Engineer: The target is a DUF7373 domain-containing protein from Kitasatospora, possibly just one domain of it: MHRLLAGPVGAQHPASGVLDLDGAVNAVLGKGTPAAEAELRDQLSQQGFVVGAGLSWTAADGSRSSTLLMRFSAETGAGNTADRLAGDLRNAHPDTVFTDPGDLSTGAVSGTPDEHGNACVVLVAPHGDAVVLVSYFAPTPDKAAAVSLLHRQLQGLPTPGLPW

The starting design is a 70-residue minibinder: QEVEVVMASGKNLSPEQKRALAQLLKHQAAIIADMDDPEFKREAQRRVLEAVSADPELERFVREALGLPQ

Where does it sit?

Analyst: All structures and outcomes here are computed rather than measured. The binder's first helix lies across the target's strands, over V50 to W57 and T67 to R71. Beside them are a target loop carrying V18, a helix carrying R152, Q153 and G156, and a tail with L157, P158 and W164. The binder also has an N-terminal strand and a second helix.

Engineer: What does F40Y do, in the binder's second helix?

Analyst: The modelled interaction is about the same. F40 has no steady contact with the target, and the tyrosine variant cannot be placed with confidence, so what its added hydroxyl does is unclear. The starting design remains the current lead.

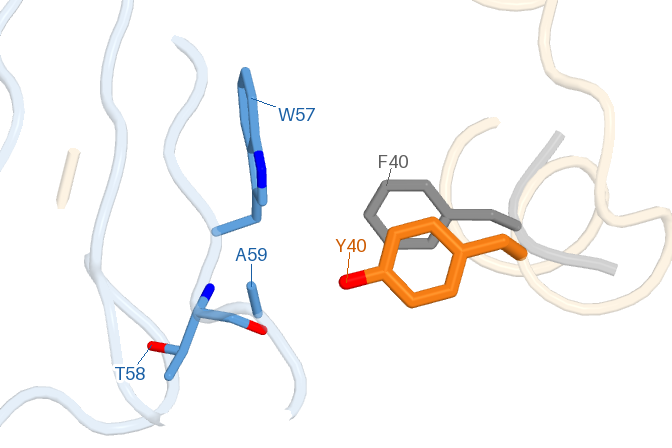
F40Y on the earlier design's pose near target W57, T58 and A59, with the old side chain gray, the new one orange and target residues blue. Only one of the repeated predictions is pictured each time, with dashes for its possible hydrogen bonds; a bond that most other predictions lack is treated as absent in the text.

Engineer: And M35R, in the loop after the first helix?

Analyst: It is neither a better nor a poorer predicted binder, and is not kept. The methionine lies against target W57. Arginine could in principle stack on a tryptophan too, but the pose is too uncertain to say whether it does.

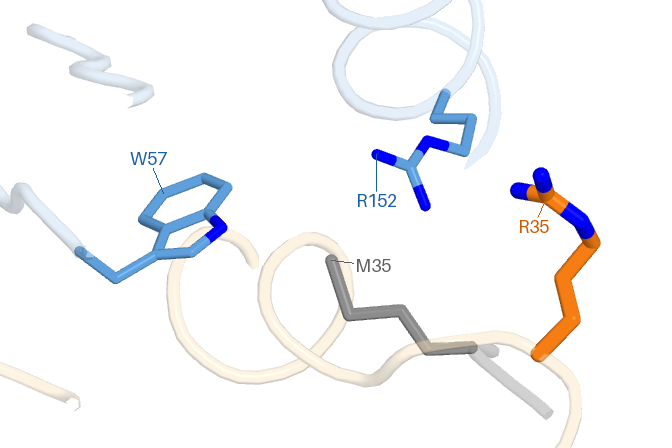
M35R with target W57 and R152.

Engineer: What about S9A+I32V, in the loop after the strand and in the first helix?

Analyst: The modelled interaction gets stronger, and this variant becomes the current lead. Binder S9 only grazes target V18 and D20, and alanine makes no lasting contact. I32 rests on target L55, while valine, one carbon shorter, lightly brushes L55 and W57. These contacts do not explain the gain, and neither substitution can take the credit alone.

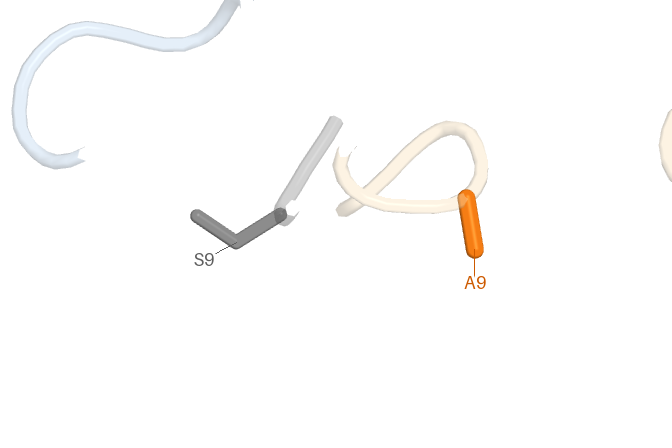
S9A, with the old binder laid onto the new pose and no target residue near enough to draw.

Engineer: How does M7F fare, in that same early loop?

Analyst: Predicted binding holds level, so the current lead stays. Methionine touches target L19, whereas the phenylalanine ring lies on G17. Binder A8 picks up target V18 and binder V32 settles on W57, but M35 leaves W57 and H27 loses a backbone hydrogen bond to target Q153. The gains and losses may simply cancel.

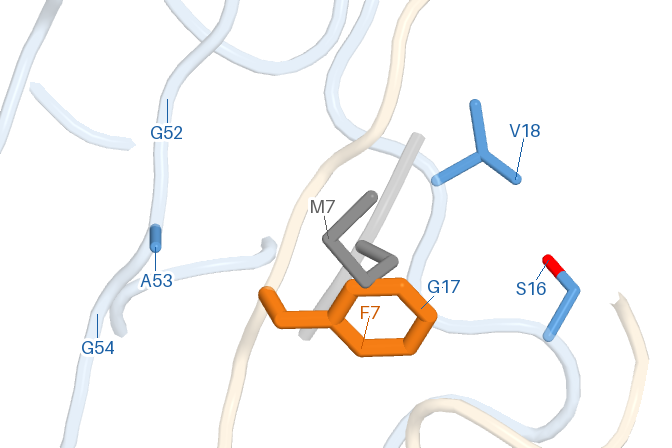
M7F, with the old binder laid onto the new pose, beside target S16 to V18 and G52 to G54.

Engineer: What comes of V3I+H27S, in the strand and the first helix?

Analyst: The modelled interaction hardly changes, and neither is carried forward. Binder V3 skims target L55, S56 and W57, and isoleucine has no steady partner. Serine gives up the histidine's packing on target L157, P158 and W164 and its backbone bond to Q153, but keeps the hydrogen bond to the G156 backbone. The pose shifts, bringing binder A20 onto target R71 and binder V32 onto W57, which may compensate.

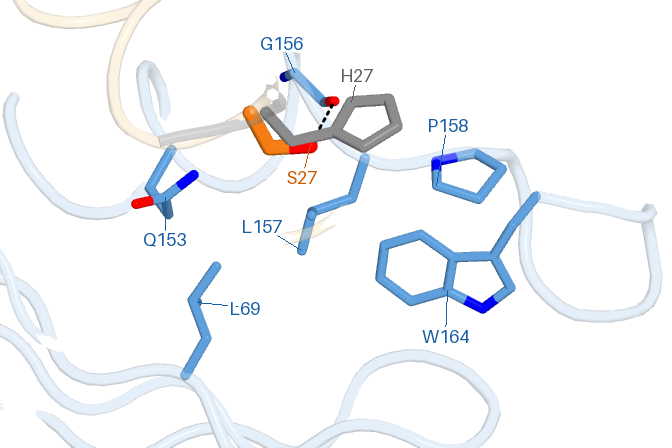
H27S with target L69, Q153, G156, L157, P158 and W164.

Engineer: And L25V, in the first helix?

Analyst: As a predicted binder it matches the current lead, which stays. Leucine reaches target A53 and the shorter valine does not, suggesting that this contact contributes little.

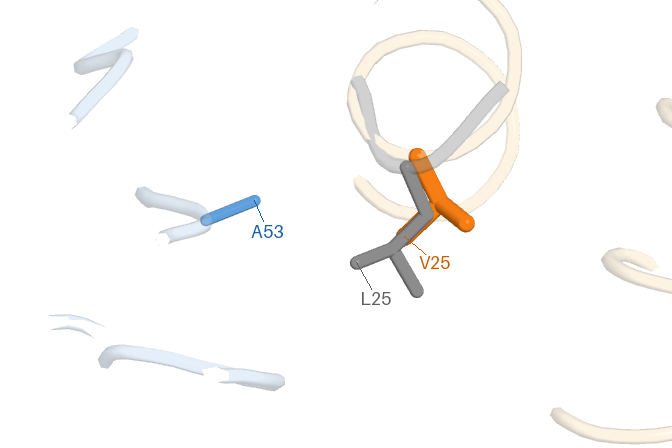
L25V with target A53.

Engineer: What happens with I31G, toward the end of that helix?

Analyst: This is a better predicted binder and becomes the current lead. Isoleucine packs against target W57, T67, L149, R152 and Q153, while glycine just skims R152, Q153 and G156. Its binder neighbor V32 now rests on target L55 and W57, though Q28 loses touch with G54. Glycine usually costs helix stability, but removing a bulky side chain may let this end of the helix seat more comfortably.

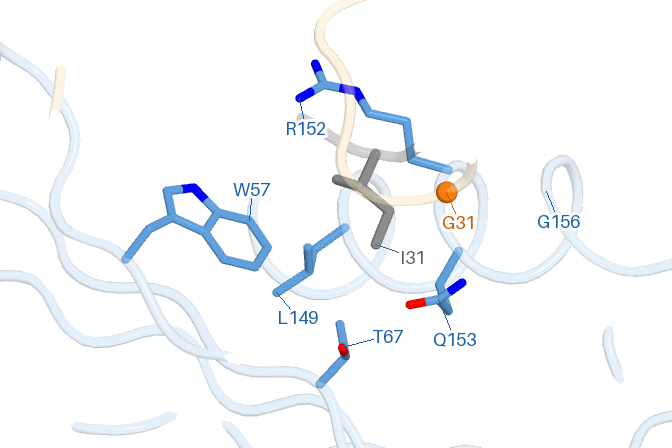
I31G with target W57, T67, L149, R152, Q153 and G156.

Engineer: Back in the second helix, what does F40L do?

Analyst: The modelled interaction gets weaker, so phenylalanine stays. Leucine reaches target W57, where F40 has no steady contact. Binder M7 and Q28 gain target V18 and G54 respectively, and Q1 loses A59. Since tyrosine makes no difference earlier, an aromatic ring may help support the binder's own fold, but the contacts do not establish that.

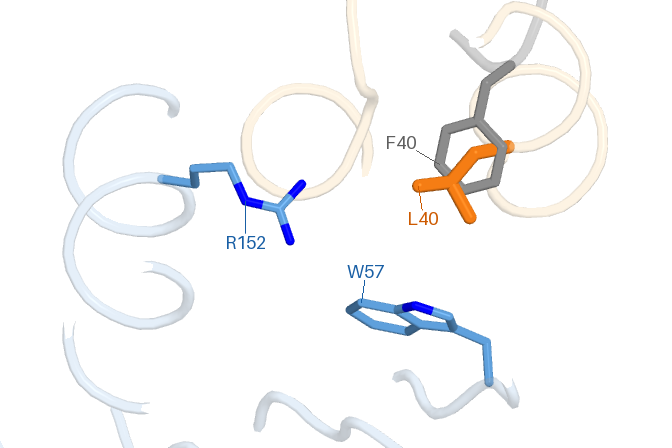
F40L with target W57 and R152.

Engineer: How about V6Y, in the strand?

Analyst: It is a poorer predicted binder and is dropped. Valine sits on target G17. Tyrosine lies on S16 and forms backbone-to-backbone hydrogen bonds with S16 and G17, while binder A8 forms another with V18. The extra bonds do not account for the loss, but the large ring may draw the strand into a less favorable position.

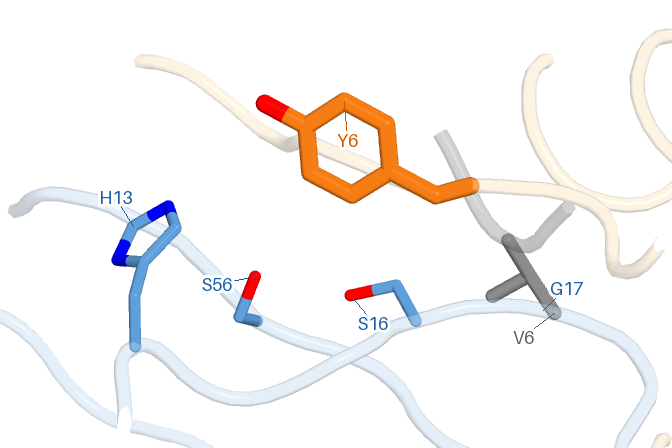
V6Y, with the old binder laid onto the new pose, beside target H13, S16, G17 and S56.

Engineer: What is the result of H27Y, in the first helix?

Analyst: The modelled interaction gets much weaker, and histidine stays. Tyrosine still lies against target L157, P158 and W164, its backbone bonds to Q153, and binder Q28 regains G54. What disappears is the hydrogen bond to the G156 backbone. Both histidine and serine make that bond, so it probably matters more than the ring's packing, with tyrosine too long to supply it.

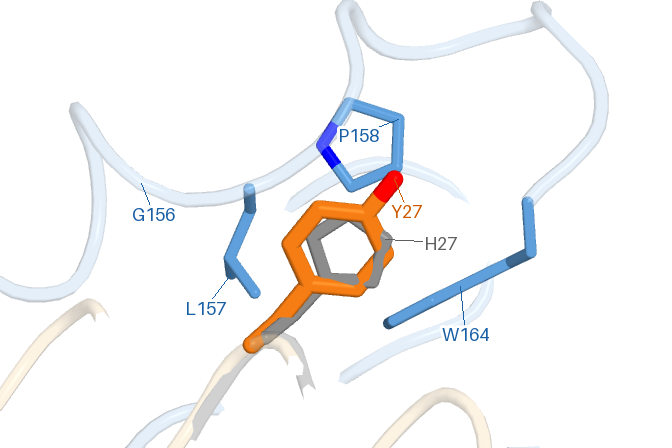
H27Y with target G156, L157, P158 and W164.

Engineer: And L21I, earlier in the helix?

Analyst: The variant is a poorer predicted binder, leaving the current lead in place. Both side chains touch target V18 and V51, and the changes elsewhere are the same as with F40L. The contacts give no clear cause. Isoleucine branches closer to the backbone, which may suit the helix or this hydrophobic patch less well.

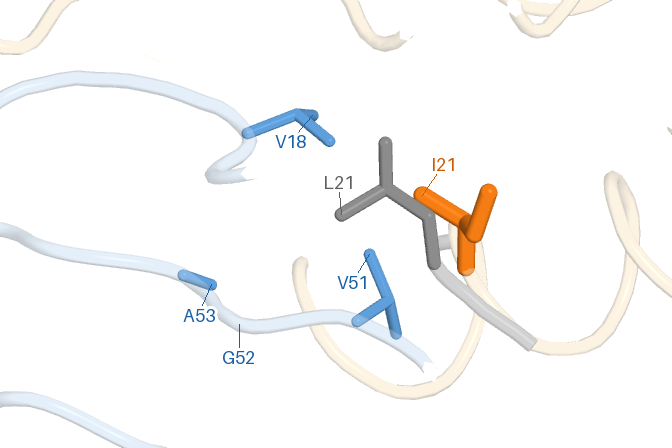
L21I with target V18, V51, G52 and A53.

Engineer: What does L24S do, one turn along?

Analyst: The modelled interaction gets far weaker, so leucine is retained. L24 fills a largely hydrophobic hollow formed by target V51, G52, A53, L69, R71 and W164. With serine there is no reliable pose to inspect, but a small polar side chain would presumably leave that hollow unfilled.

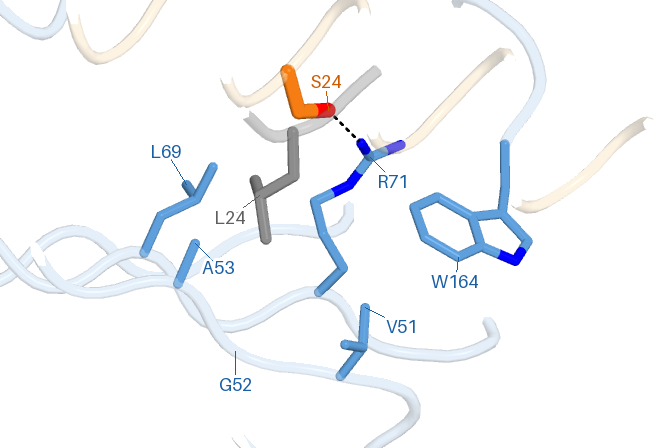
L24S with target V51, G52, A53, L69, R71 and W164.

Engineer: Returning to the strand, what about V6I?

Analyst: This is a poorer predicted binder than the current lead, and is not kept. Valine's contact with target G17 gives way to glancing ones with P14 and G54, and binder Q1 leaves target A59. Isoleucine and tyrosine are both larger than valine, so extra bulk here may disturb how the strand lies.

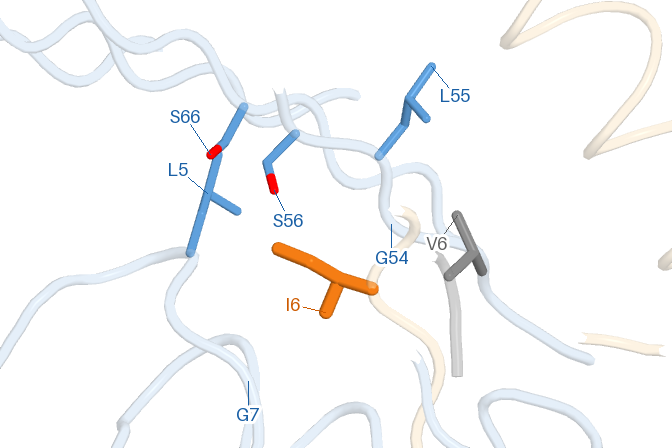
V6I, with the old binder laid onto the new pose, beside target L5, G7, G54, L55, S56 and S66.

Engineer: How does A20D fare, in the first helix?

Analyst: It is a much poorer predicted binder, so alanine stays. A20 packs against target R71. Aspartate forms a salt bridge with that arginine, and the backbone of binder Q28 bonds to target Q153. The bridge may not repay the cost of stripping water from a carboxylate, and aspartate also favors a helix less than alanine does.

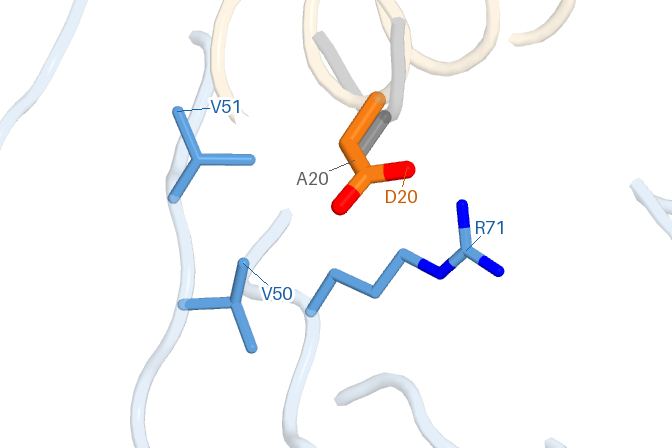
A20D with target V50, V51 and R71.

Engineer: And V5I+H27Y, in the strand and the first helix?

Analyst: The modelled interaction gets much weaker, and both are discarded. Binder V5 has no steady contact, while isoleucine reaches target N26. Tyrosine again keeps the packing on target L157, P158 and W164 but lacks the bond to G156. H27Y alone causes a large loss, so it is the likely cause, and the effect of V5I is unresolved.

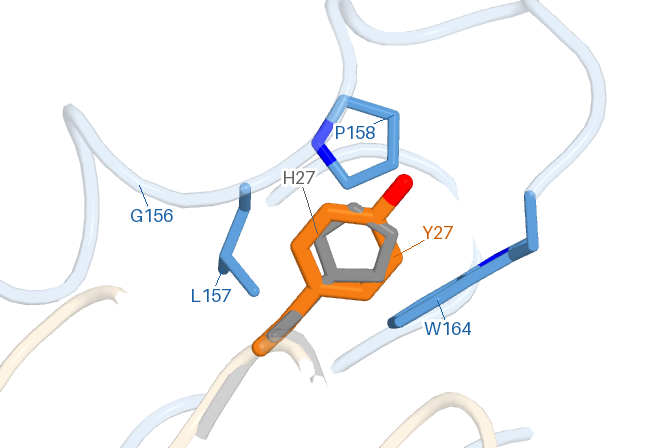
H27Y in the double variant, with target G156, L157, P158 and W164.

Engineer: What does A29I do, in the first helix?

Analyst: The modelled interaction gets stronger, making this the current lead. Neither alanine nor isoleucine holds a contact with the target. The backbone of binder Q28 gains a hydrogen bond to target Q153, while binder Q1, Q23 and V32 lose target A59, W164 and L55 respectively. The effect seems indirect, perhaps through packing within the binder.

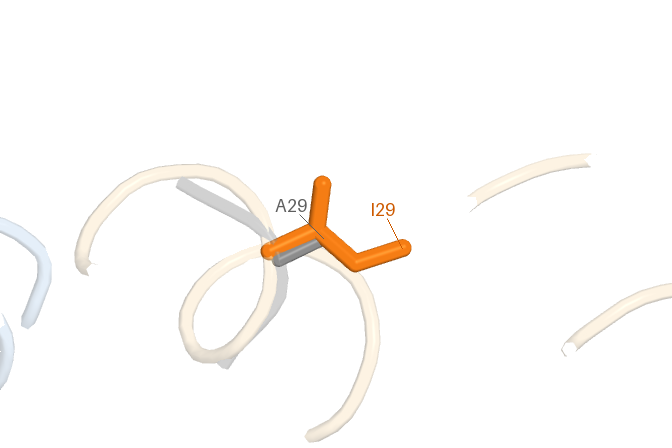
A29I, with no target residue near enough to draw.

Engineer: Which design comes out best overall?

Analyst: The one carrying S9A+A29I+I31G+I32V, a far better predicted binder than the start, with a confidently modelled interface: QEVEVVMAAGKNLSPEQKRALAQLLKHQIAGVADMDDPEFKREAQRRVLEAVSADPELERFVREALGLPQ

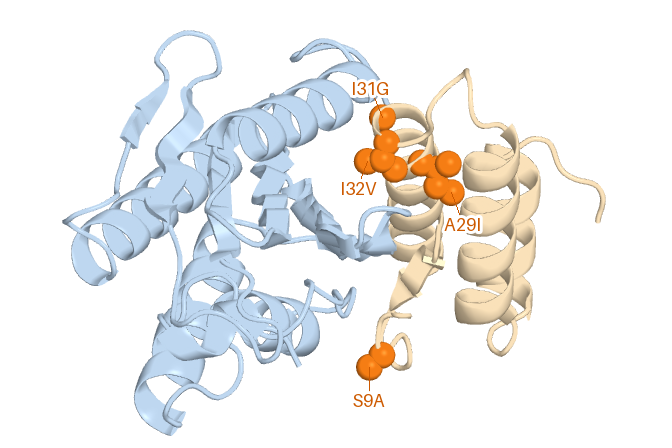
The final complex, with the target pale blue, the binder pale orange and side chains that differ from the start as orange spheres.

Engineer: So what does this target want from a binder?

Analyst: The predictions favor a helix with leucine at 24, filling the hollow between target V51, L69 and W164, and leucine at 21, over V51. Position 27 appears to need a side chain that can hydrogen bond to the target's G156 backbone, as histidine does. Binder Q17 bonds to the target's V50 backbone, and Q28 to A53 and T67, though no variant tests either glutamine.

In the final model, binder E2 and E4 pair backbone to backbone with target T58 and S56, while binder V3, V32 and F40 gather on target W57. The predictions also favor glycine at 31, isoleucine at 29, valine at 6 and an aromatic ring at 40. They disfavor serine at 24, tyrosine at 27, aspartate at 20, isoleucine at 21, leucine at 40 and extra bulk at 6, even where the substitution adds a contact or a salt bridge.